The target is a bacterial protein containing an F420-non-reducing hydrogenase iron-sulfur subunit D domain, and the sequence used here may cover only part of it.

Target: MDIRKRSLALFYCQNVPQSGIKQRQGLEKLYGPSIKLFPLPCSGRLEPLHLLRALEEFADAAYVVTCPEGACRYFEGNLRARKRVELARKIIASIGLEEDRVGIVMNEKERQKSLADFAKELMSRVSGLRPSPVLRPRTGFEDPERKQGDKL

The binder is a nanobody of 121 residues, numbered sequentially along the chain and not by an antibody scheme.

Starting design: QVQLVESGGGLVQAGGSLRLSCAASGFTSGFYVMAWYRQAPGKEREWVAAIITDSGRTRYADSVKGRFTISRDNAKNTVYLQMNSLKPEDTAVYYCNVLELINPDDYGDYWGQGTQVTVSA

Co-folded model of the target and the binder:
Amino acid sequence: MDIRKRSLALFYCQNVPQSGIKQRQGLEKLYGPSIKLFPLPCSGRLEPLHLLRALEEFADAAYVVTCPEGACRYFEGNLRARKRVELARKIIASIGLEEDRVGIVMNEKERQKSLADFAKELMSRVSGLRPSPVLRPRTGFEDPERKQGDKL
Amino acid sequence: QVQLVESGGGLVQAGGSLRLSCAASGFTSGFYVMAWYRQAPGKEREWVAAIITDSGRTRYADSVKGRFTISRDNAKNTVYLQMNSLKPEDTAVYYCNVLELINPDDYGDYWGQGTQVTVSA
């Protein structure tokens, strides 16, 4: 049994319900170092580098929650975010990582979920991933030039 | 416009070596990832190795680690795969892949035609 918790970088549109500073702080307290939360003014501000940097530095998975319908320029912002997530998925696949370490969750029209709801769902999903081979523990030695090429 | 041309495949005995080349043209200096994949008959395509252009960092599949080396000649826009200690299990068509970052909203995903590598017992 692998007792090490998987980690999630969660990028989210700040218009997601119940996503203010207090709710973010509460989630960070609840999940501890297993989650990092990154508010975006809207989904269209996401860049692929945000996702890749998170995977390189600390996260087993990086996910984006889109703006709810009516909160911003829904079609353009969400379309842009989908394309950028797809680029990030292609990049990690090209270096041998599972594509499902990067994803996007569309804010559904039918019932809007809170930030806590998305976090709970995604943390459960991430728990099924194998530990990222890119995230190496620092065990008393660090190669400044990364000659082995095990990282992004 | 964009072209990838693989070369260097062939027939080799187990324990031997081959060097694959992938000459890339029609790209800007903004390549992000250059990779090798392989596909044996009846099997799914398998990622083998990659090199990240901005850092020079490399990664390898566990099955080839220590035997294969990926490298890049930036001046010639060419990526190489040095394959040593070849095994019959390495027999496959090898494909060069380039993922080109065009802008944050778009990318190019380009594949060569493949080069056959056959390793006899």

The site centres on the target's helical stretch from Arg84 to Ile95, where basic residues lie among hydrophobic ones, and extends to Glu56 and the C-terminal tail. The binder's CDR3 lies along Arg84, Leu87, Lys90 and Ile91, while CDR1, CDR2 and framework Trp47 gather around Ile91, Ser94 and Ile95. All structures and changes in binding described here are computed, not measured. Each mutant is built on the running best, initially the starting design, and compared with it.

In the mutant with phenylalanine in place of Ile52 and alanine in place of Leu101, the binder's predicted hold is far weaker. Ile52, in CDR2, originally rests against the target's Ile95 and Leu152, and Leu101, in CDR3, against Leu87. The mutant cannot be placed reliably on the target. A rigid ring may crowd the first patch, or a lone methyl group may leave the second uncovered, but the effects cannot be separated.

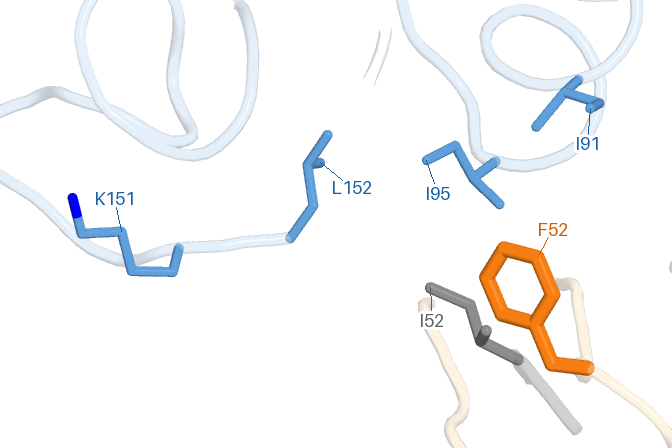
Phenylalanine in place of Ile52 near the target's Ile91, Ile95 and Leu152, with the old side chain gray, the new one orange and target residues blue. Each close-up shows one of several predicted models, with close polar atoms joined by dashes; some don't hold up in repeat predictions, and the text doesn't count them.

Putting tryptophan in place of Val33 should, by prediction, make binding much weaker. This CDR1 valine sits against the target's Ser94 and Ile95, and with tryptophan no dependable arrangement of the complex emerges. The likely reason is that a space suited to a small branched side chain cannot accommodate an indole.

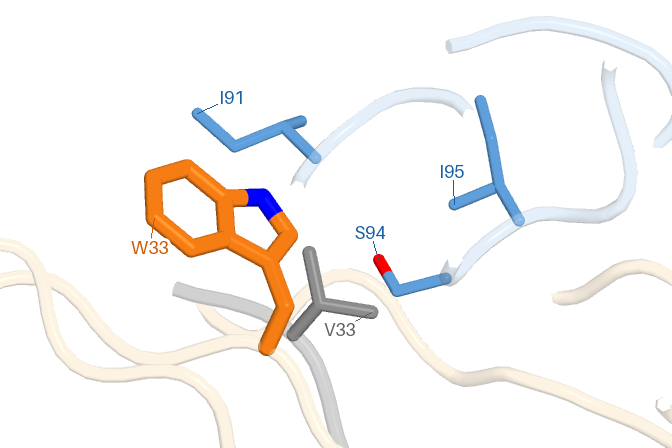
Tryptophan in place of Val33, laid onto the earlier pose beside the target's Ile91, Ser94 and Ile95.

With lysine in place of Arg59, the binder is expected to bind the target less well. The CDR2 arginine hydrogen-bonds to the backbone of the target's Ile95, lies against Ile95 and Asp150, and pairs through its own backbone with Gly149. Lysine retains only the packing on Ile95, and the binder's Leu101 also leaves Leu87. Since the charge is conserved, the reach and hydrogen-bonding geometry of the guanidinium group probably matter here.

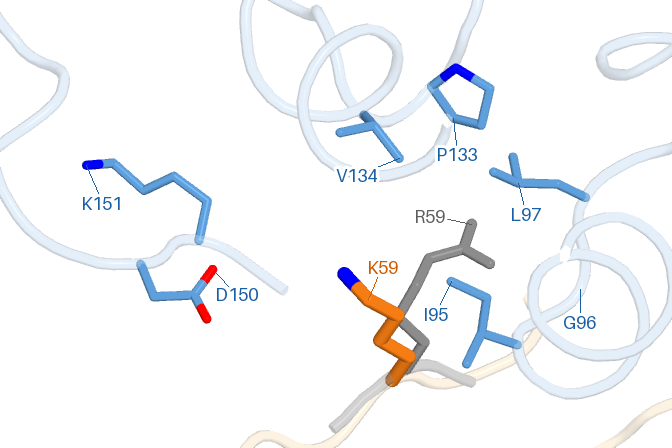
Lysine in place of Arg59, with the target's Ile95, Gly96, Pro133 and Asp150.

Given asparagine in place of Thr58 and glycine in place of Tyr107, the modelled hold loosens. Thr58 only brushes the target's tail, and asparagine makes no lasting contact. Tyr107, however, covers the target's Leu87 and Lys90, whereas glycine merely grazes Leu87, and the salt bridge from the binder's Asp109 to Lys90 also disappears. Loss of the ring is the more natural explanation, although it is not tested alone.

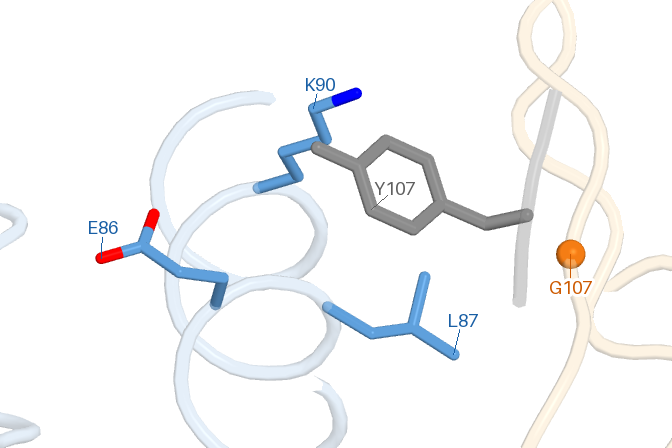
Glycine in place of Tyr107, facing the target's Glu86, Leu87 and Lys90.

Judged against the running best, the mutant with methionine in place of Ile52 and valine in place of Pro104 has a predicted hold neither firmer nor looser. Methionine keeps the target's Leu152 but gives up Ile95. Valine settles against Pro48, which the proline scarcely reaches, while the binder's Leu101 loses Leu87. These small gains and losses may cancel, and the starting design remains the running best.

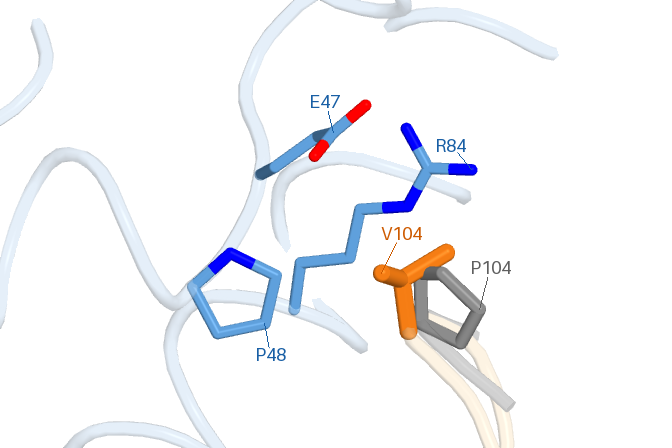
Valine in place of Pro104, near the target's Glu47, Pro48 and Arg84.

According to the prediction, isoleucine in place of both Arg57 and Asn103 makes the binder far worse at holding the target. Arg57 forms a salt bridge with the target's Glu56, while Asn103 has only a glancing contact with Leu87. The mutant finds no credible position on the target. Isoleucine cannot pair with a carboxylate, which makes position 57 the likelier cause without excluding position 103.

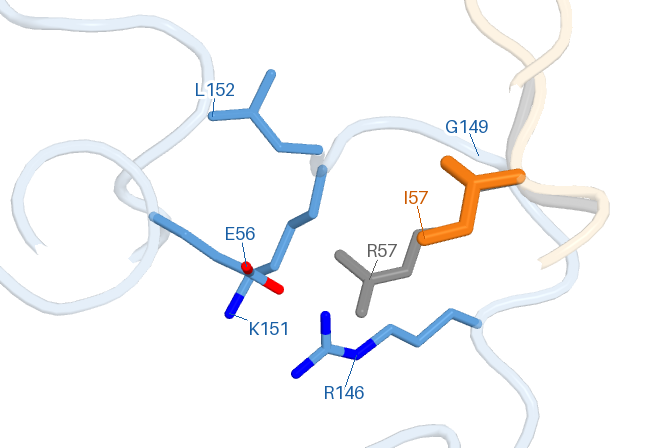
Isoleucine in place of Arg57, laid onto the earlier pose near the target's Glu56, Lys151 and Leu152.

In the mutant with isoleucine in place of Leu101 and glutamine in place of Pro104, the computed hold is stronger. Isoleucine keeps the target's Leu87 and adds Ile91, suggesting that its branching suits this hydrophobic stretch of helix. The longer glutamine lies against Pro48 and Arg84, both of which proline only skims. Either edit could account for the gain, and both pass into the new running best.

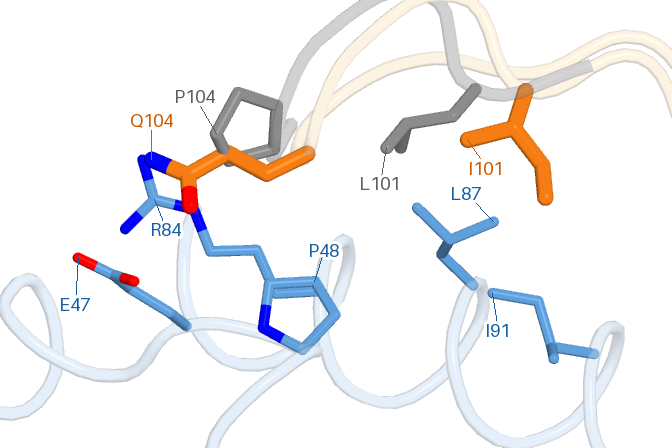
Isoleucine in place of Leu101 and glutamine in place of Pro104, with the target's Pro48, Arg84, Leu87 and Ile91.

Introducing tyrosine in place of Leu99 is predicted to weaken binding greatly. This CDR3 leucine nestles against the target's Lys90 and Ile91, and with tyrosine the placement of the binder becomes uncertain. Both residues offer a nonpolar surface, so the difficulty is probably the size and flat shape of the ring, or its hydroxyl.

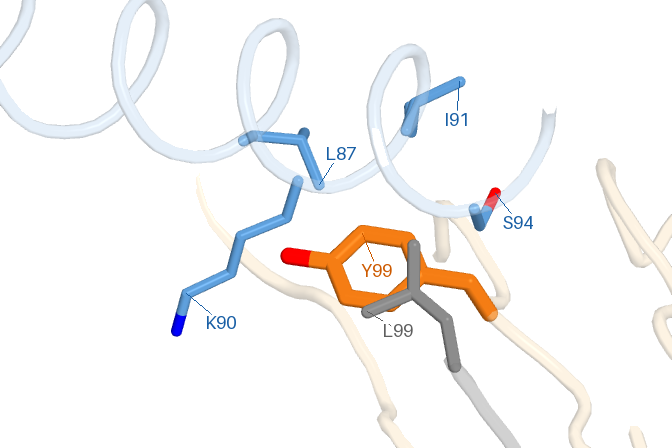
Tyrosine in place of Leu99, among the target's Leu87, Lys90, Ile91 and Ser94.

With glutamine in place of Leu99 and phenylalanine in place of Tyr107, the binder is expected to bind far worse. Glutamine exchanges the target's Lys90 and Ile91 for Ser94, while phenylalanine preserves the tyrosine's packing on Leu87 and Lys90. The binder shifts, and its Ile101 loses Leu87. New contacts from its Val33 and Ala50 to Ile95, and from Arg59 to Pro133, do not compensate. A polar amide at a hydrophobic contact seems the main problem, though the missing hydroxyl may contribute.

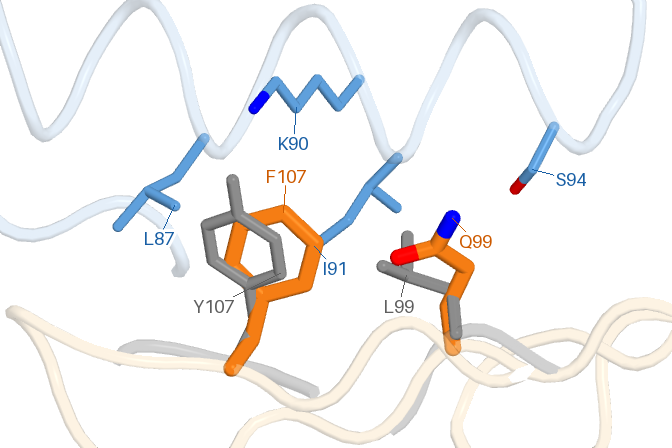
Glutamine in place of Leu99 and phenylalanine in place of Tyr107, with the old binder laid onto the new pose at the target's Leu87, Lys90, Ile91 and Ser94.

Once glycine is in place of Thr58 and serine in place of Asp105, the predicted hold stays about the same. Position 58 remains on the fringe of the interface. Serine gives up the salt bridge to the target's Arg84, but the binder's Arg57 gains contact with Asp150 and its Gln104 with Glu47. The bridge therefore appears dispensable or readily compensated. Neither edit is kept.

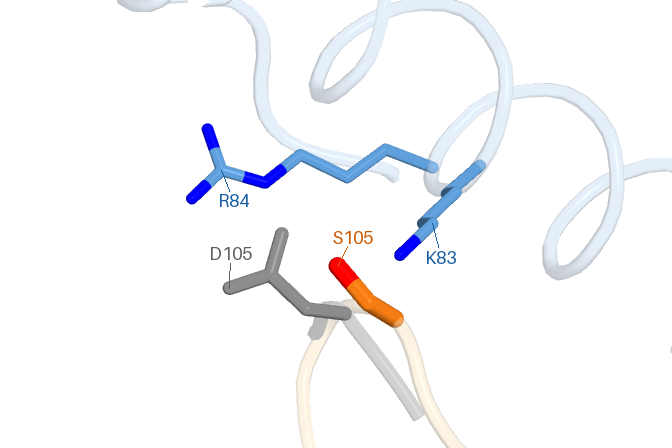
Serine in place of Asp105, beside the target's Lys83 and Arg84.

Compared with the running best, the mutant with glycine in place of Ile52 has a looser modelled hold. The isoleucine leans on the target's Ile95, whereas glycine makes no stable contact and the binder changes position. Together with the methionine mutant, this suggests that an aliphatic side chain here helps to seat CDR2, although added backbone flexibility may also matter.

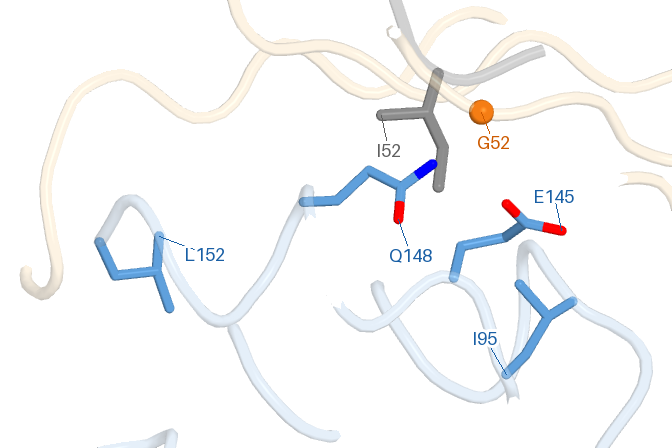
Glycine in place of Ile52, with the target's Ile95, Gln148 and Leu152.

By the prediction, isoleucine in place of Asp109 makes the binder better at holding the target. The salt bridge to the target's Lys90 gives way to packing against the same residue, and the binder's Ala50 comes into contact with Ile95. Lysine has a hydrocarbon stem beneath its charge, so it can accept a nonpolar neighbour, and an exposed ion pair often contributes little. This mutant becomes the running best.

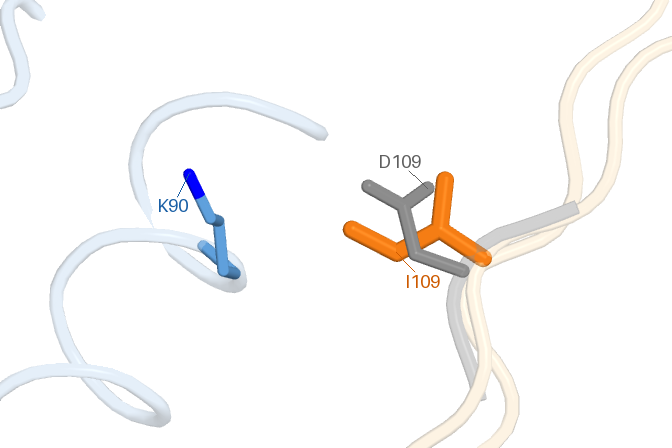
Isoleucine in place of Asp109, next to the target's Lys90.

In the mutant with leucine in place of Arg57 and aspartate in place of Thr58, the predicted hold is weaker. In the running best, Arg57 bridges to the target's Glu56 and both touches Leu152 and hydrogen-bonds to its backbone. Neither new residue maintains any contact. Both mutants that replace this arginine with a hydrophobic residue fare worse, consistent with a need for its charge and reach, though each carries a second edit.

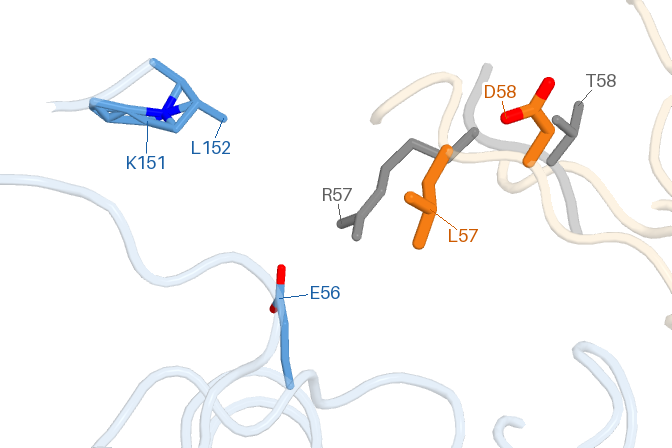
Leucine in place of Arg57 and aspartate in place of Thr58, near the target's Glu56, Lys151 and Leu152.

Adding valine in place of Met34 and glutamate in place of Asp105 is expected to tighten binding. Position 34 makes no persistent contact before or after. Glutamate, one methylene longer than aspartate, keeps the salt bridge to the target's Arg84 and lies along Arg80, Lys83 and Arg84. A closer fit to this basic patch is plausible, but valine could act indirectly through the binder's fold. Both edits join the running best.

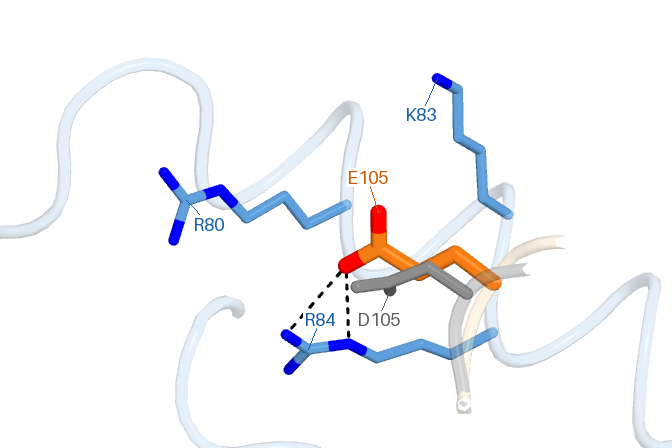
Glutamate in place of Asp105, with the target's Arg80, Lys83 and Arg84.

With alanine in place of Val33 and glycine in place of Leu99, the modelled binder binds far worse. Val33 rests on the target's Ser94, and Leu99 on Lys90, Ile91 and Ser94. Alanine only just reaches Ile95, and glycine loses contact altogether. The binder moves, bringing its Tyr32 against Leu52, Glu56 and Ile91 but breaking the Arg57 salt bridge, the Arg59 hydrogen bond to Ile95 and the contact of Ile101 with Leu87. Hollowing out the centre of the interface apparently unsettles its surroundings too.

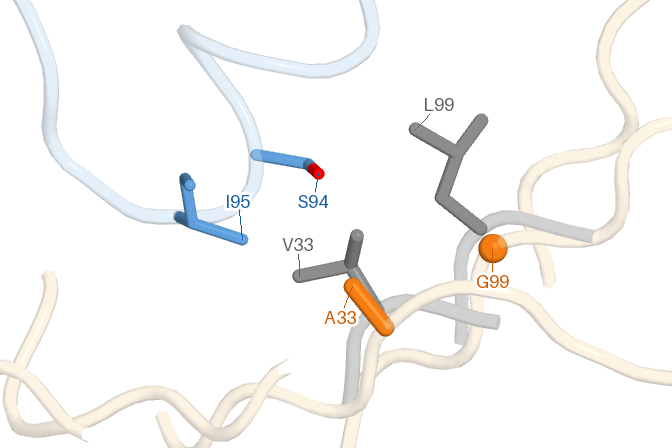
Alanine in place of Val33 and glycine in place of Leu99, with the old binder laid onto the new pose at the target's Ser94 and Ile95.

When leucine is in place of Ile109, the predicted hold is essentially unchanged. Leucine has no sustained contact with the target's Lys90, and the binder's Leu99 slips off Ser94, so the contacts do not explain the tie. The earlier gain here may owe more to removing aspartate than to any particular packing. Isoleucine is retained.

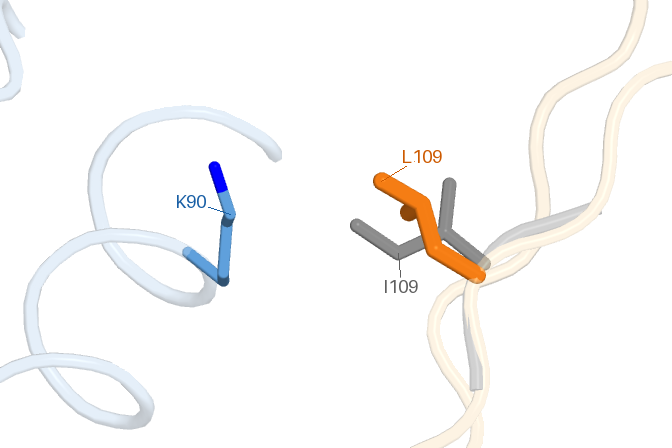
Leucine in place of Ile109, near the target's Lys90.

The best design overall thus differs from the start by Val34, Ile101, Gln104, Glu105 and Ile109. Its interface is modelled with confidence, and its predicted binding is far better than that of the starting design.

Final design: QVQLVESGGGLVQAGGSLRLSCAASGFTSGFYVVAWYRQAPGKEREWVAAIITDSGRTRYADSVKGRFTISRDNAKNTVYLQMNSLKPEDTAVYYCNVLEIINQEDYGIYWGQGTQVTVSA

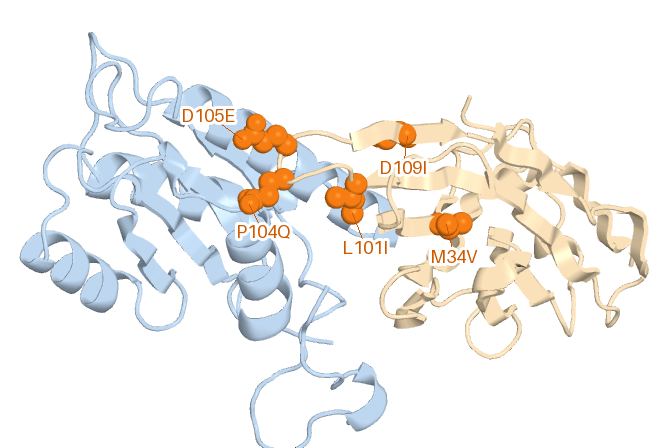
The final complex, with the target pale blue, the binder pale orange and the side chains that differ from the start as orange spheres.

The predictions favor a binder that covers the target's Leu87, Lys90, Ile91, Ser94 and Ile95 with closely fitted, mostly aliphatic side chains. On the binder this means valine at 33, leucine at 99, isoleucine at 101 and a medium-sized aliphatic residue at 52, flanked by Trp47 and the ring of Tyr107. Around this core they favor arginine at 57 for the target's Glu56, arginine at 59 for the backbone of Ile95, glutamine at 104 near Pro48 and glutamate at 105 along the basic patch, although several of these preferences rest on paired edits. At 109, isoleucine or leucine is preferred to aspartate, despite the nearby lysine. The changes to avoid are large rings at 33 or 99, glycine at 52, lysine at 59 and, less certainly, a polar residue at 99, stripping the side chain from 99 or 107, and a hydrophobic residue at 57.